# Designing a nanobody against PhnA

The target is the PhnA protein of Gammaproteobacteria, possibly a single domain of it. The site is a largely helical surface mixing charged and hydrophobic side chains.

Target sequence: MSKAREKHAERLEALSLLGKDLTRRSRAHCELCDAHGIKLAPYEVKPAQEAPDIEHTVFACEFCIGQLLKPKTFSTDHWRCLNTSVWSEIAPVQIVAVRVLKHLAVNVEWAADLYDQLYIAPEIAQRIDQGEM

Starting nanobody: QVQLVESGGGLVQAGGSLRLSCAASGLDIILHTLGWFRQAPGKEREFVAAISIGGKTDYADSVKGRFTISRDNSKNTQYLQMNSLKPEDTAVYYCAAGDGPRFRRSEDYLYWGQGTQVTVSS

In silico complex, binder last:
């Protein structure tokens, strides 16, 4: 096993240890689209931290994670859920939601309108700008 | 590192026009709210114009109808077209970029240029 694969496996194991706390925080719902009754996984909010921690992790469904990994494939209809998630009091959730919204706002009118209505605390705004997704 | 660099300032007679440019490096302007502010000697910095990610614009009452903010995403540059200039438009003009949707609040802009002087003579 290469050093890179070993380090990746160690990080996945550390992320799995957050699963109980992430399930409790999310109430077993995708924190981005509110889907339930499906598999959820941790998604690390960029920039990467030295070690995984819950305040930089979102609990999300495979579809949301797949979208985040391929932003050019964003489904505008799917992301209507941002009408709720951009107001999340959970910082990592709000950060990812607003990053998605900003990308959609370039060409999607309802997303641009929603973005123009948001208040974003200065410390959250700084974190939003530290990464793309 | 993010840099915003203004250009296009100078001396112009009242009634004249100037176009300010603000070239960005280290960020994509298309993903930010963009703004212009100005500061005259002995006065507080004030809002001039802003453009949102979606292209909506906002202008200070004192410049509305005379100034136009725009952007060219392919050049990663924003512009302020200033027409019908008056002596009270004399100021240092600053470009800015931010993530907040509140166009008029300087506190919501994360990045600032160094400023370019505009002087309007009578």
């Amino acid at each position: 096993m290469s050093k890179a694969r070993e380090k990746h496996a160690e990080r996945l194991e550390a992320l799995s240890l957050l699963g109980k706390d992430l399930t409790r925080r999310s109430r077993a719902h995708c924190e981005l689209c509110d889907a339930h009754g499906i598999k959820l996984a941790p998604y690390e909010v960029k920039p990467a931290q030295e070690a995984p921690d819950i305040e930089h992790t979102v609990f999300a469904c495979e579809f949301c994670i797949g979208q985040l990994l391929k932003p050019k494939t964003f489904s505008t209809d799917h992301w209507r859920c941002l009408n709720t998630s951009v107001w999340s009091e959970i910082a990592p959730v709000q950060i990812v939601a607003v990053r998605v919204l900003k990308h959609l706002a370039v060409n999607v009118e309802w997303a641009a309108d929603l973005y123009d209505q948001l208040y974003i605390a200065p410390e959250i705004a700084q974190r939003i700008d530290q990464g793309e997704m | 590192q993010v840099q915003l660099v203004e250009s296009g300032g100078g001396l112009v007679q009242a009634g004249g026009s100037l176009r300010l440019s603000c070239a960005a490096s280290g960020l994509d302007i298309i993903l930010h709210t963009l703004g212009w502010f100005r500061q005259a000697p002995g006065k507080e910095r004030e809002f001039v114009a802003a453009i949102s990610i979606g292209g909506k614009t906002d202008y200070a009452d004192s410049v509305k109808g005379r100034f136009t903010i725009s952007r060219d995403n392919s050049k990663n540059t924003q512009y302020l077209q200033m027409n019908s200039l008056k002596p009270e438009d004399t100021a240092v003009y600053y470009c800015a970029a931010g993530d907040g949707p509140r166009f008029r609040r300087s506190e919501d802009y994360l990045y600032w240029g160094q400023g370019t002087q505009v002087t309007v003579s009578s």

Structures and binding effects alike are computed by a model, not measured. Numbering runs sequentially along each chain, not by an antibody scheme. Changes are always in the nanobody, and each variant is compared with the working design, the best so far.

## Variant 1

What does Lys56Pro + Leu110Thr do, when Lys56 (CDR2) forms salt bridges with the target's Asp113 and Asp116, and Leu110 (CDR3) rests on its Ala125, Gln126 and Asp129?

The variant is far less likely to bind, by the model, and has no reliable placement. Proline removes a charge and constrains the backbone, either of which could matter.

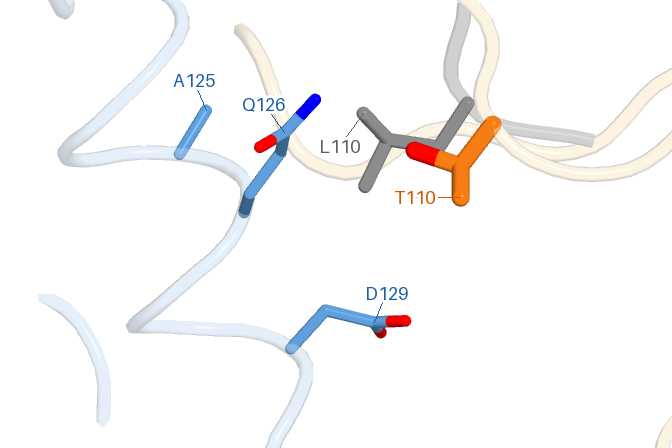
Leu110Thr near the target's Ala125, Gln126 and Asp129, with old side chains gray, new ones orange and target residues blue. Each close-up shows one of several predicted models, with close polar atoms joined by dashes; the text follows the consensus of the predictions, so the two can differ.

## Variant 2

Asp28 (CDR1) has no stable partner, while Asp99 (CDR3) pairs with the target's Lys102 but sits near its Asp129, as does Leu110. How does Asp28Ser + Asp99Ser + Leu110Thr fare?

It comes out ahead in the prediction and becomes the working design. Ser99 hydrogen-bonds to Lys102 and Asp129, Thr110 to Asp129, and the Ser28 backbone to the target's Glu132. Relief of charge repulsion plausibly helps. Thr110's presence also makes Pro56 the likelier problem in variant 1.

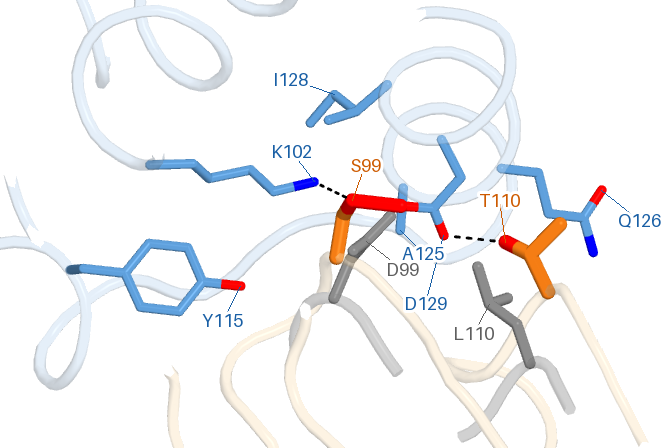
Asp99Ser and Leu110Thr with the target's Lys102, Tyr115 and Asp129.

## Variant 3

Leu31 (CDR1) lies against the target's His103 and Glu132, and Ser99 bonds to its Lys102 and Asp129. What follows from Leu31Ser + Ser99Asp?

Binding is predicted to be strongly impaired. The pose shifts, Ser31 keeps only a backbone bond to Lys102, and Asp99 again faces Asp129. Lost packing and renewed repulsion may both contribute.

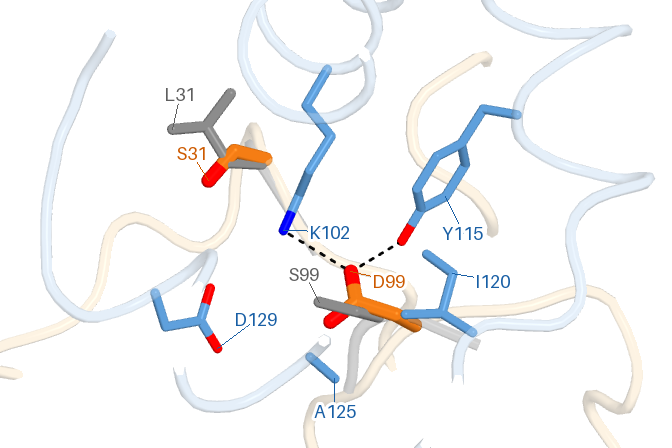
Ser99Asp and Leu31Ser, with the old binder overlaid on the new pose, near the target's Lys102, Tyr115 and Asp129.

## Variant 4

What about Gly54Thr + Thr110Asp, where Gly54 (CDR2) grazes the target's Ala105 and Ala112, and Thr110 hydrogen-bonds to its Asp129?

The pair is expected to hurt. Thr54 meets Ala112, but the nanobody's Ile53 loses the target's Ala105 and Val106. Asp110 probably adds repulsion from Asp129.

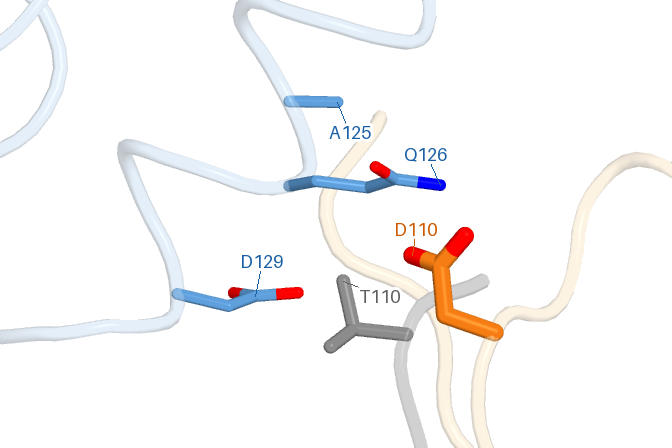
Thr110Asp beside the target's Ala125, Gln126 and Asp129.

## Variant 5

Ser28 bonds through its backbone to the target's Glu132, and Lys56 pairs with its Asp116. Does Ser28Asp + Lys56Arg matter?

It is predicted to be neutral and is not kept. Arg56 preserves the salt bridge, while Asp28 only brushes Glu132, suggesting that the backbone bond is dispensable.

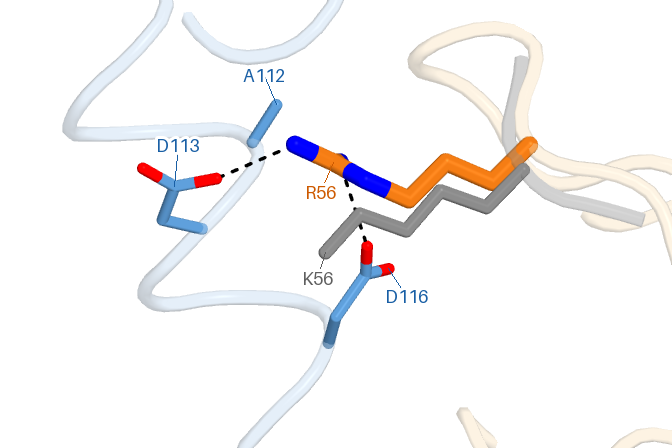
Lys56Arg near the target's Ala112, Asp113 and Asp116.

## Variant 6

How does Thr33Ser + Arg105Gly fare, with Thr33 (CDR1) just reaching the target's Tyr115 and Arg105 (CDR3) skimming its Pro122?

The prediction stays about level, so the working design stands. Ser33 gains a hydrogen bond to Tyr115, and Gly105 has no lasting contact. Both positions seem peripheral.

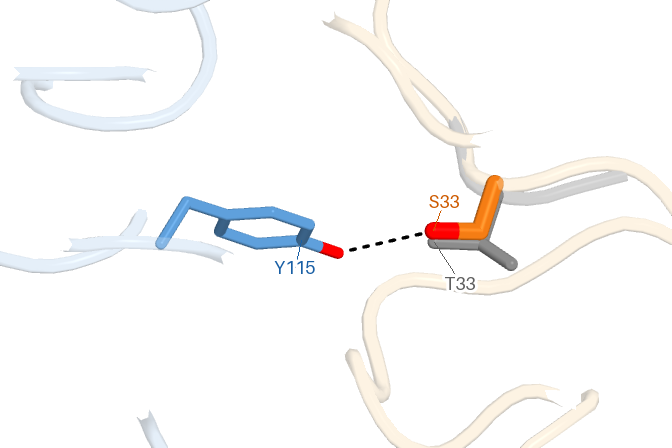
Thr33Ser beside the target's Tyr115.

## Variant 7

Leu31 contacts the target's Lys102, His103 and Glu132, while Gly54 lies lightly against its Ala105 and Ala112. What does Leu31Asn + Gly54Ser do?

This variant falls far behind in the prediction. Ser54 adds little, and Asn31 loses both the packing and the backbone bond to Lys102. Position 31 may need leucine's hydrophobic bulk.

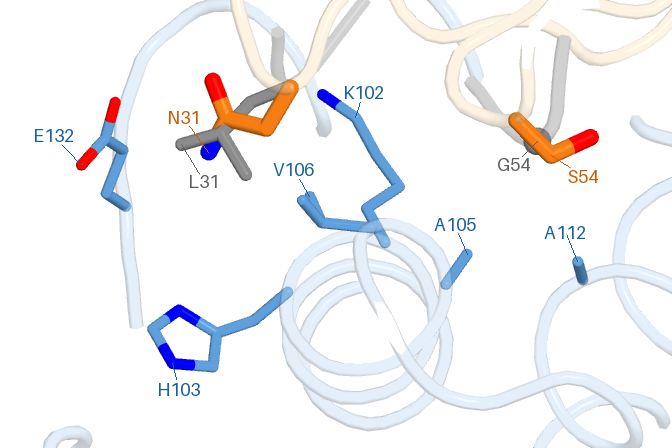
Leu31Asn and Gly54Ser near the target's Lys102, His103, Ala105 and Ala112.

## Variant 8

In CDR2, Ser52 grazes the target's Asp116, Lys56 pairs with it, and Gly54 skirts its Ala105 and Ala112. What comes of Ser52Met + Gly54Val + Lys56Leu?

The model rates binding much less likely and settles on no dependable pose. Hydrophobic side chains probably suit this acidic patch poorly.

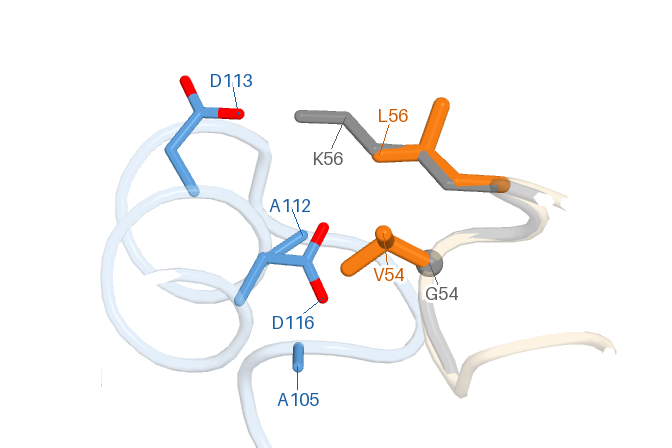
Gly54Val and Lys56Leu, overlaid on the earlier design's pose, near the target's Ala112, Asp113 and Asp116.

## Variant 9

Leu31 leans on the target's His103 and Glu132, and Ile53 (CDR2) nestles among its Lys102, Ala105, Val106 and Tyr115. What is the effect of Leu31Val + Ile53Val?

It is predicted to be highly deleterious, leaving the pose uncertain. Valine is hydrophobic but smaller, so it may fail to fill one or both spots.

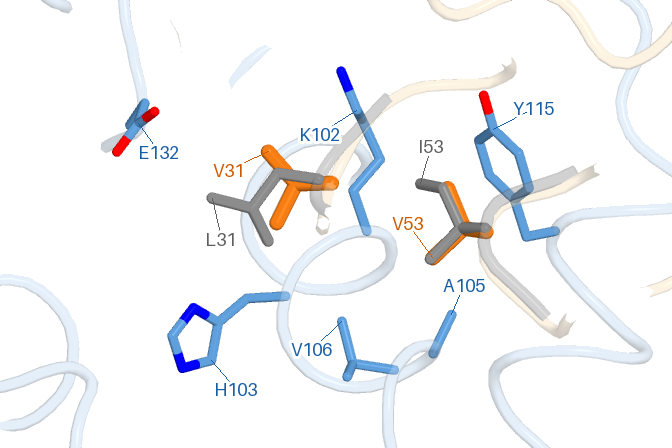
Ile53Val and Leu31Val near the target's Lys102, His103, Val106 and Tyr115.

## Variant 10

In CDR1, His32 now only brushes the target's Lys102, Asp129 and Glu132, and Thr33 its Tyr115. How does His32Arg + Thr33Asn compare?

The pair is predicted to improve binding and is carried forward. Arg32 forms a salt bridge with Asp129, and the nanobody's Lys56 regains the target's Asp113. Asn33 remains marginal, so the longer, positive arginine is the likelier contributor.

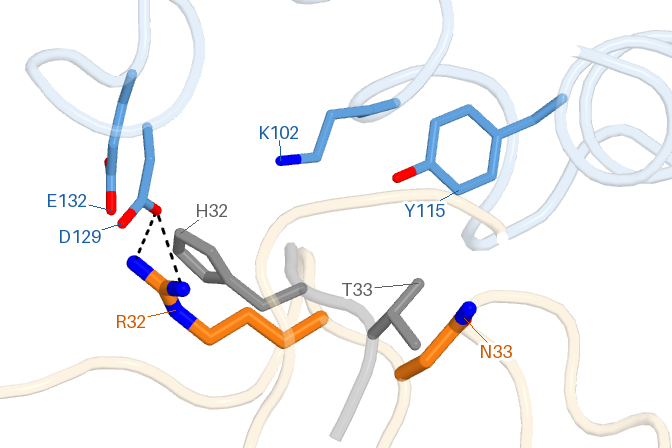
His32Arg and Thr33Asn with the target's Lys102, Tyr115, Asp129 and Glu132.

## Variant 11

With Arg32 bridging to the target's Asp129 and Asn33 grazing its Tyr115, what does Arg32Met + Asn33Gln do?

It is expected to hurt considerably. Met32 reaches Asp129 but cannot pair with its charge, and Gln33 finds no regular partner. The lost salt bridge is a plausible cause.

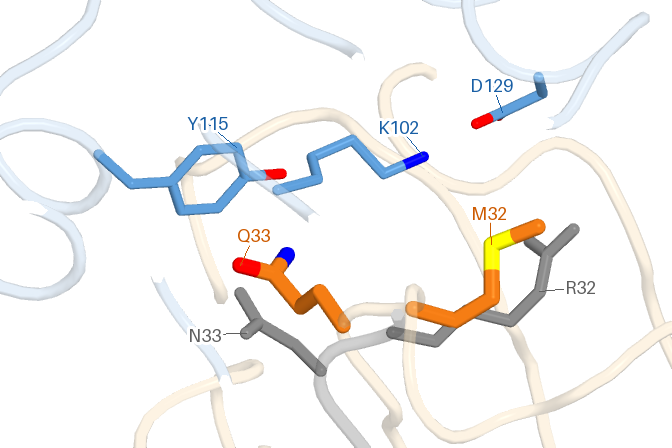
Arg32Met and Asn33Gln near the target's Lys102, Tyr115 and Asp129.

## Variant 12

Ile30 (CDR1) skims the target's Val106, and Ile53 sits against its Lys102, Ala105, Val106 and Tyr115. What happens with Ile30Leu + Ile53Pro?

Predicted binding is severely impaired, and no convincing pose emerges. Proline could both remove packing and distort CDR2, though Leu30 may share the blame.

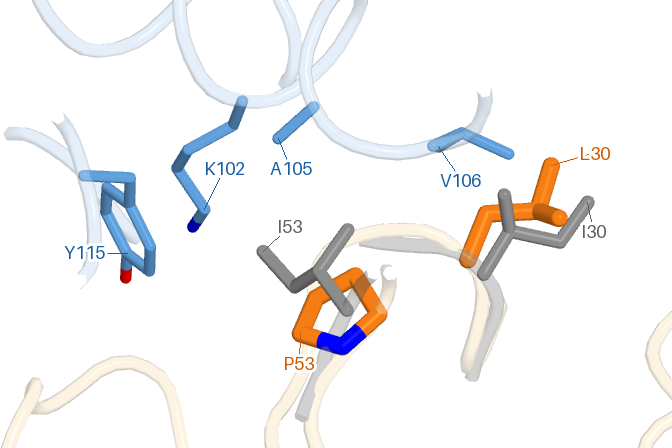
Ile53Pro and Ile30Leu, overlaid on the earlier design's pose, near the target's Ala105, Val106 and Tyr115.

## Variant 13

Ser28 makes slight contact with the target's Glu132, as Tyr111 (CDR3) does with its Asp129. How does Ser28Lys + Tyr111Lys fare?

It comes out far behind in the prediction. The nanobody docks differently, with Lys28 bonding to the target's backbone around Tyr115 and Lys111 pairing with its Glu109 and Asp113. Added positive charge may favor a competing, poorer arrangement.

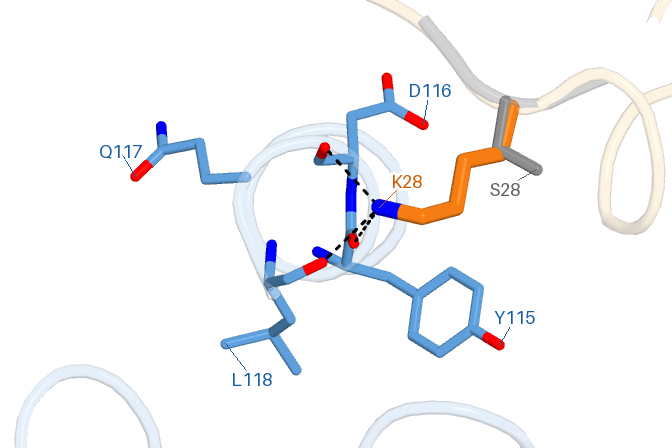
Ser28Lys, with the old binder overlaid on the new pose, near the target's Tyr115, Asp116 and Leu118.

## Variant 14

Ser52 just reaches the target's Asp116, and the backbone of Gly100 (CDR3) bonds to its Tyr115. What does Ser52Arg + Gly100Gln do?

The combination is predicted to be beneficial and becomes the working design. Arg52 forms a salt bridge with Asp116, and Gln100 hydrogen-bonds to the backbone of the target's Ile120. Both longer side chains seem to reach suitable partners, but their contributions cannot be separated.

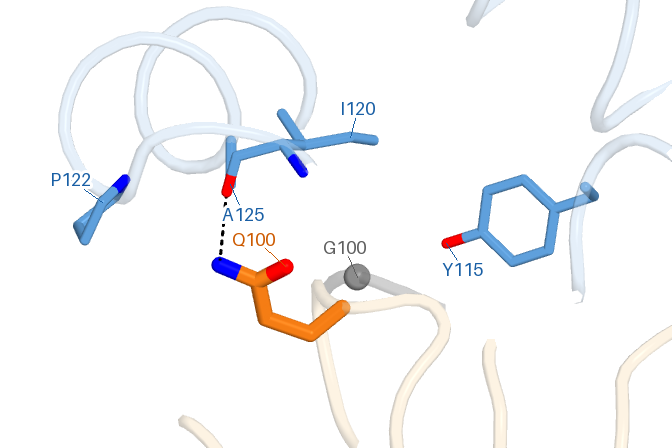
Gly100Gln near the target's Tyr115, Ile120, Pro122 and Ala125.

## Variant 15

Gly54 borders the target's Ala105, Val106 and Ala112, while Pro101 (CDR3) rests on its Tyr115, Leu118 and Ile120. What about Gly54Val + Pro101Ile?

By the model, this variant is far less likely to bind, and its placement is unresolved. The loops may depend on glycine's small size or proline's rigidity.

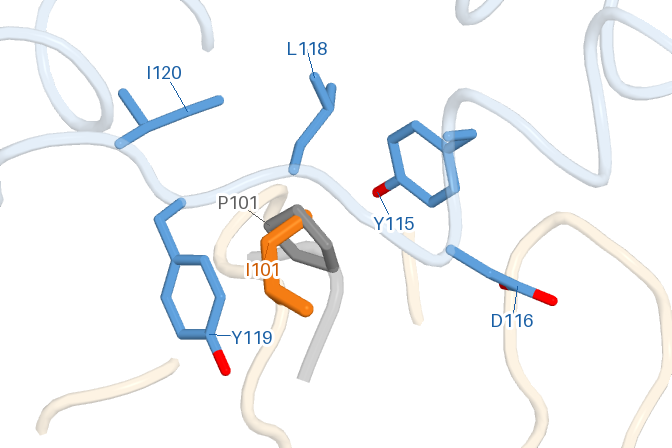
Pro101Ile near the target's Tyr115, Leu118 and Ile120.

## Variant 16

Lys56 pairs with the target's Asp113, and the nanobody's Arg105 has no consistent contact. Does Lys56Arg + Arg105Gly matter?

The predicted effect is neutral, and neither change is kept. Arg56 bridges to the target's Glu109, Asp113 and Asp116, while Gly105 stays unengaged. Either positive residue apparently suffices at 56.

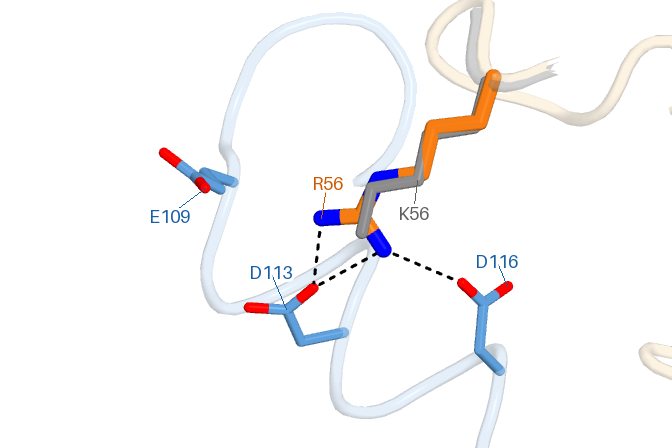
Lys56Arg with the target's Glu109, Asp113 and Asp116.

## Variant 17

Ser28 grazes the target's Glu132, Arg52 pairs with its Asp116, and Ser99 hydrogen-bonds to its Asp129. What follows from Ser28Thr + Arg52Tyr + Ser99Pro?

The set is expected to hurt badly. Thr28 bonds to Glu132, but Tyr52 has no stable partner and Pro99 cannot hydrogen-bond to Asp129. Those losses probably outweigh the gain.

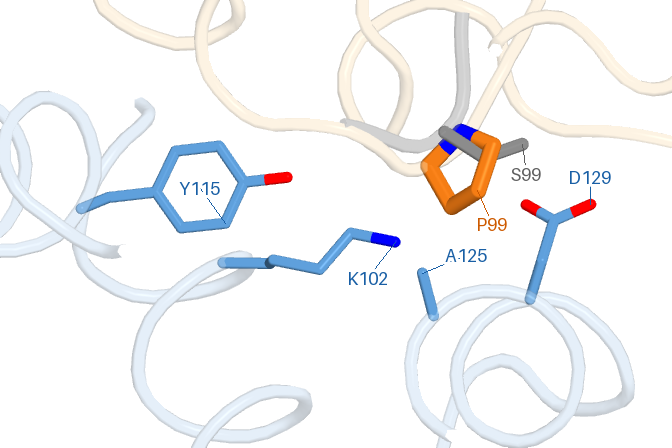
Ser99Pro near the target's Tyr115, Ala125 and Asp129.

## Variant 18

Ser28 brushes the target's Glu132, Pro101 covers its Tyr115, Leu118 and Ile120, and Tyr111 hydrogen-bonds to its Asp129. How does Ser28Gln + Pro101Ile + Tyr111Leu fare?

It is predicted to be strongly deleterious. Gln28 bonds to Glu132, but Ile101 trades Ile120 for the target's Asp116, and Leu111 loses Asp129. Either loss could be responsible.

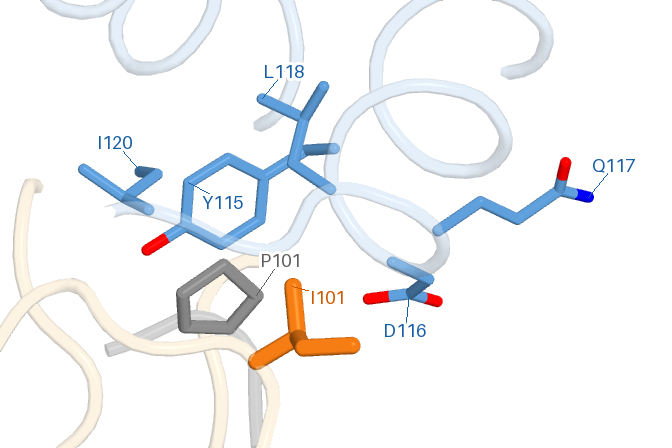
Pro101Ile with the target's Tyr115, Asp116, Leu118 and Ile120.

## The final design

Variant 14 is the best overall, far ahead of the start in the prediction and with a confidently modelled interface. It carries Asp28Ser + His32Arg + Thr33Asn + Ser52Arg + Asp99Ser + Gly100Gln + Leu110Thr.

Final sequence: QVQLVESGGGLVQAGGSLRLSCAASGLSIILRNLGWFRQAPGKEREFVAAIRIGGKTDYADSVKGRFTISRDNSKNTQYLQMNSLKPEDTAVYYCAAGSQPRFRRSEDYTYWGQGTQVTVSS

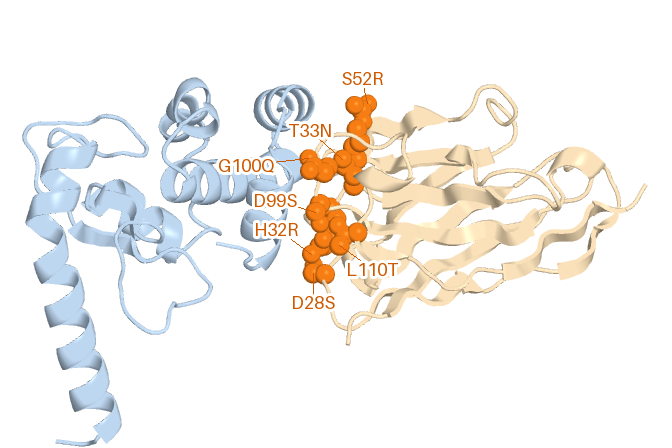
The final complex, with the target pale blue, the binder pale orange and side chains that differ from the start as orange spheres.

## What this target wants

The predictions favor positive side chains facing the target's aspartates: Arg32 at Asp129, Arg52 at Asp116, and lysine or arginine at 56 near Asp113. They also favor neutral hydrogen bonders, with the nanobody's Ser99 and Tyr111 meeting Asp129, and Gln100 meeting the target's Ile120 backbone.

Close packing supplies the rest. The nanobody's Leu31 lies on the target's Lys102 and His103, Ile53 on its Ala105, Val106 and Tyr115, and Pro101 on its Tyr115, Leu118 and Ile120.

Since every variant combines changes, single-position lessons remain inferences. The predictions argue against aspartate at nanobody positions 99 and 110, shrinking Leu31 or Ile53, replacing Gly54 or Pro101, removing the charges at 32, 52 and 56, and adding lysines at 28 and 111 together.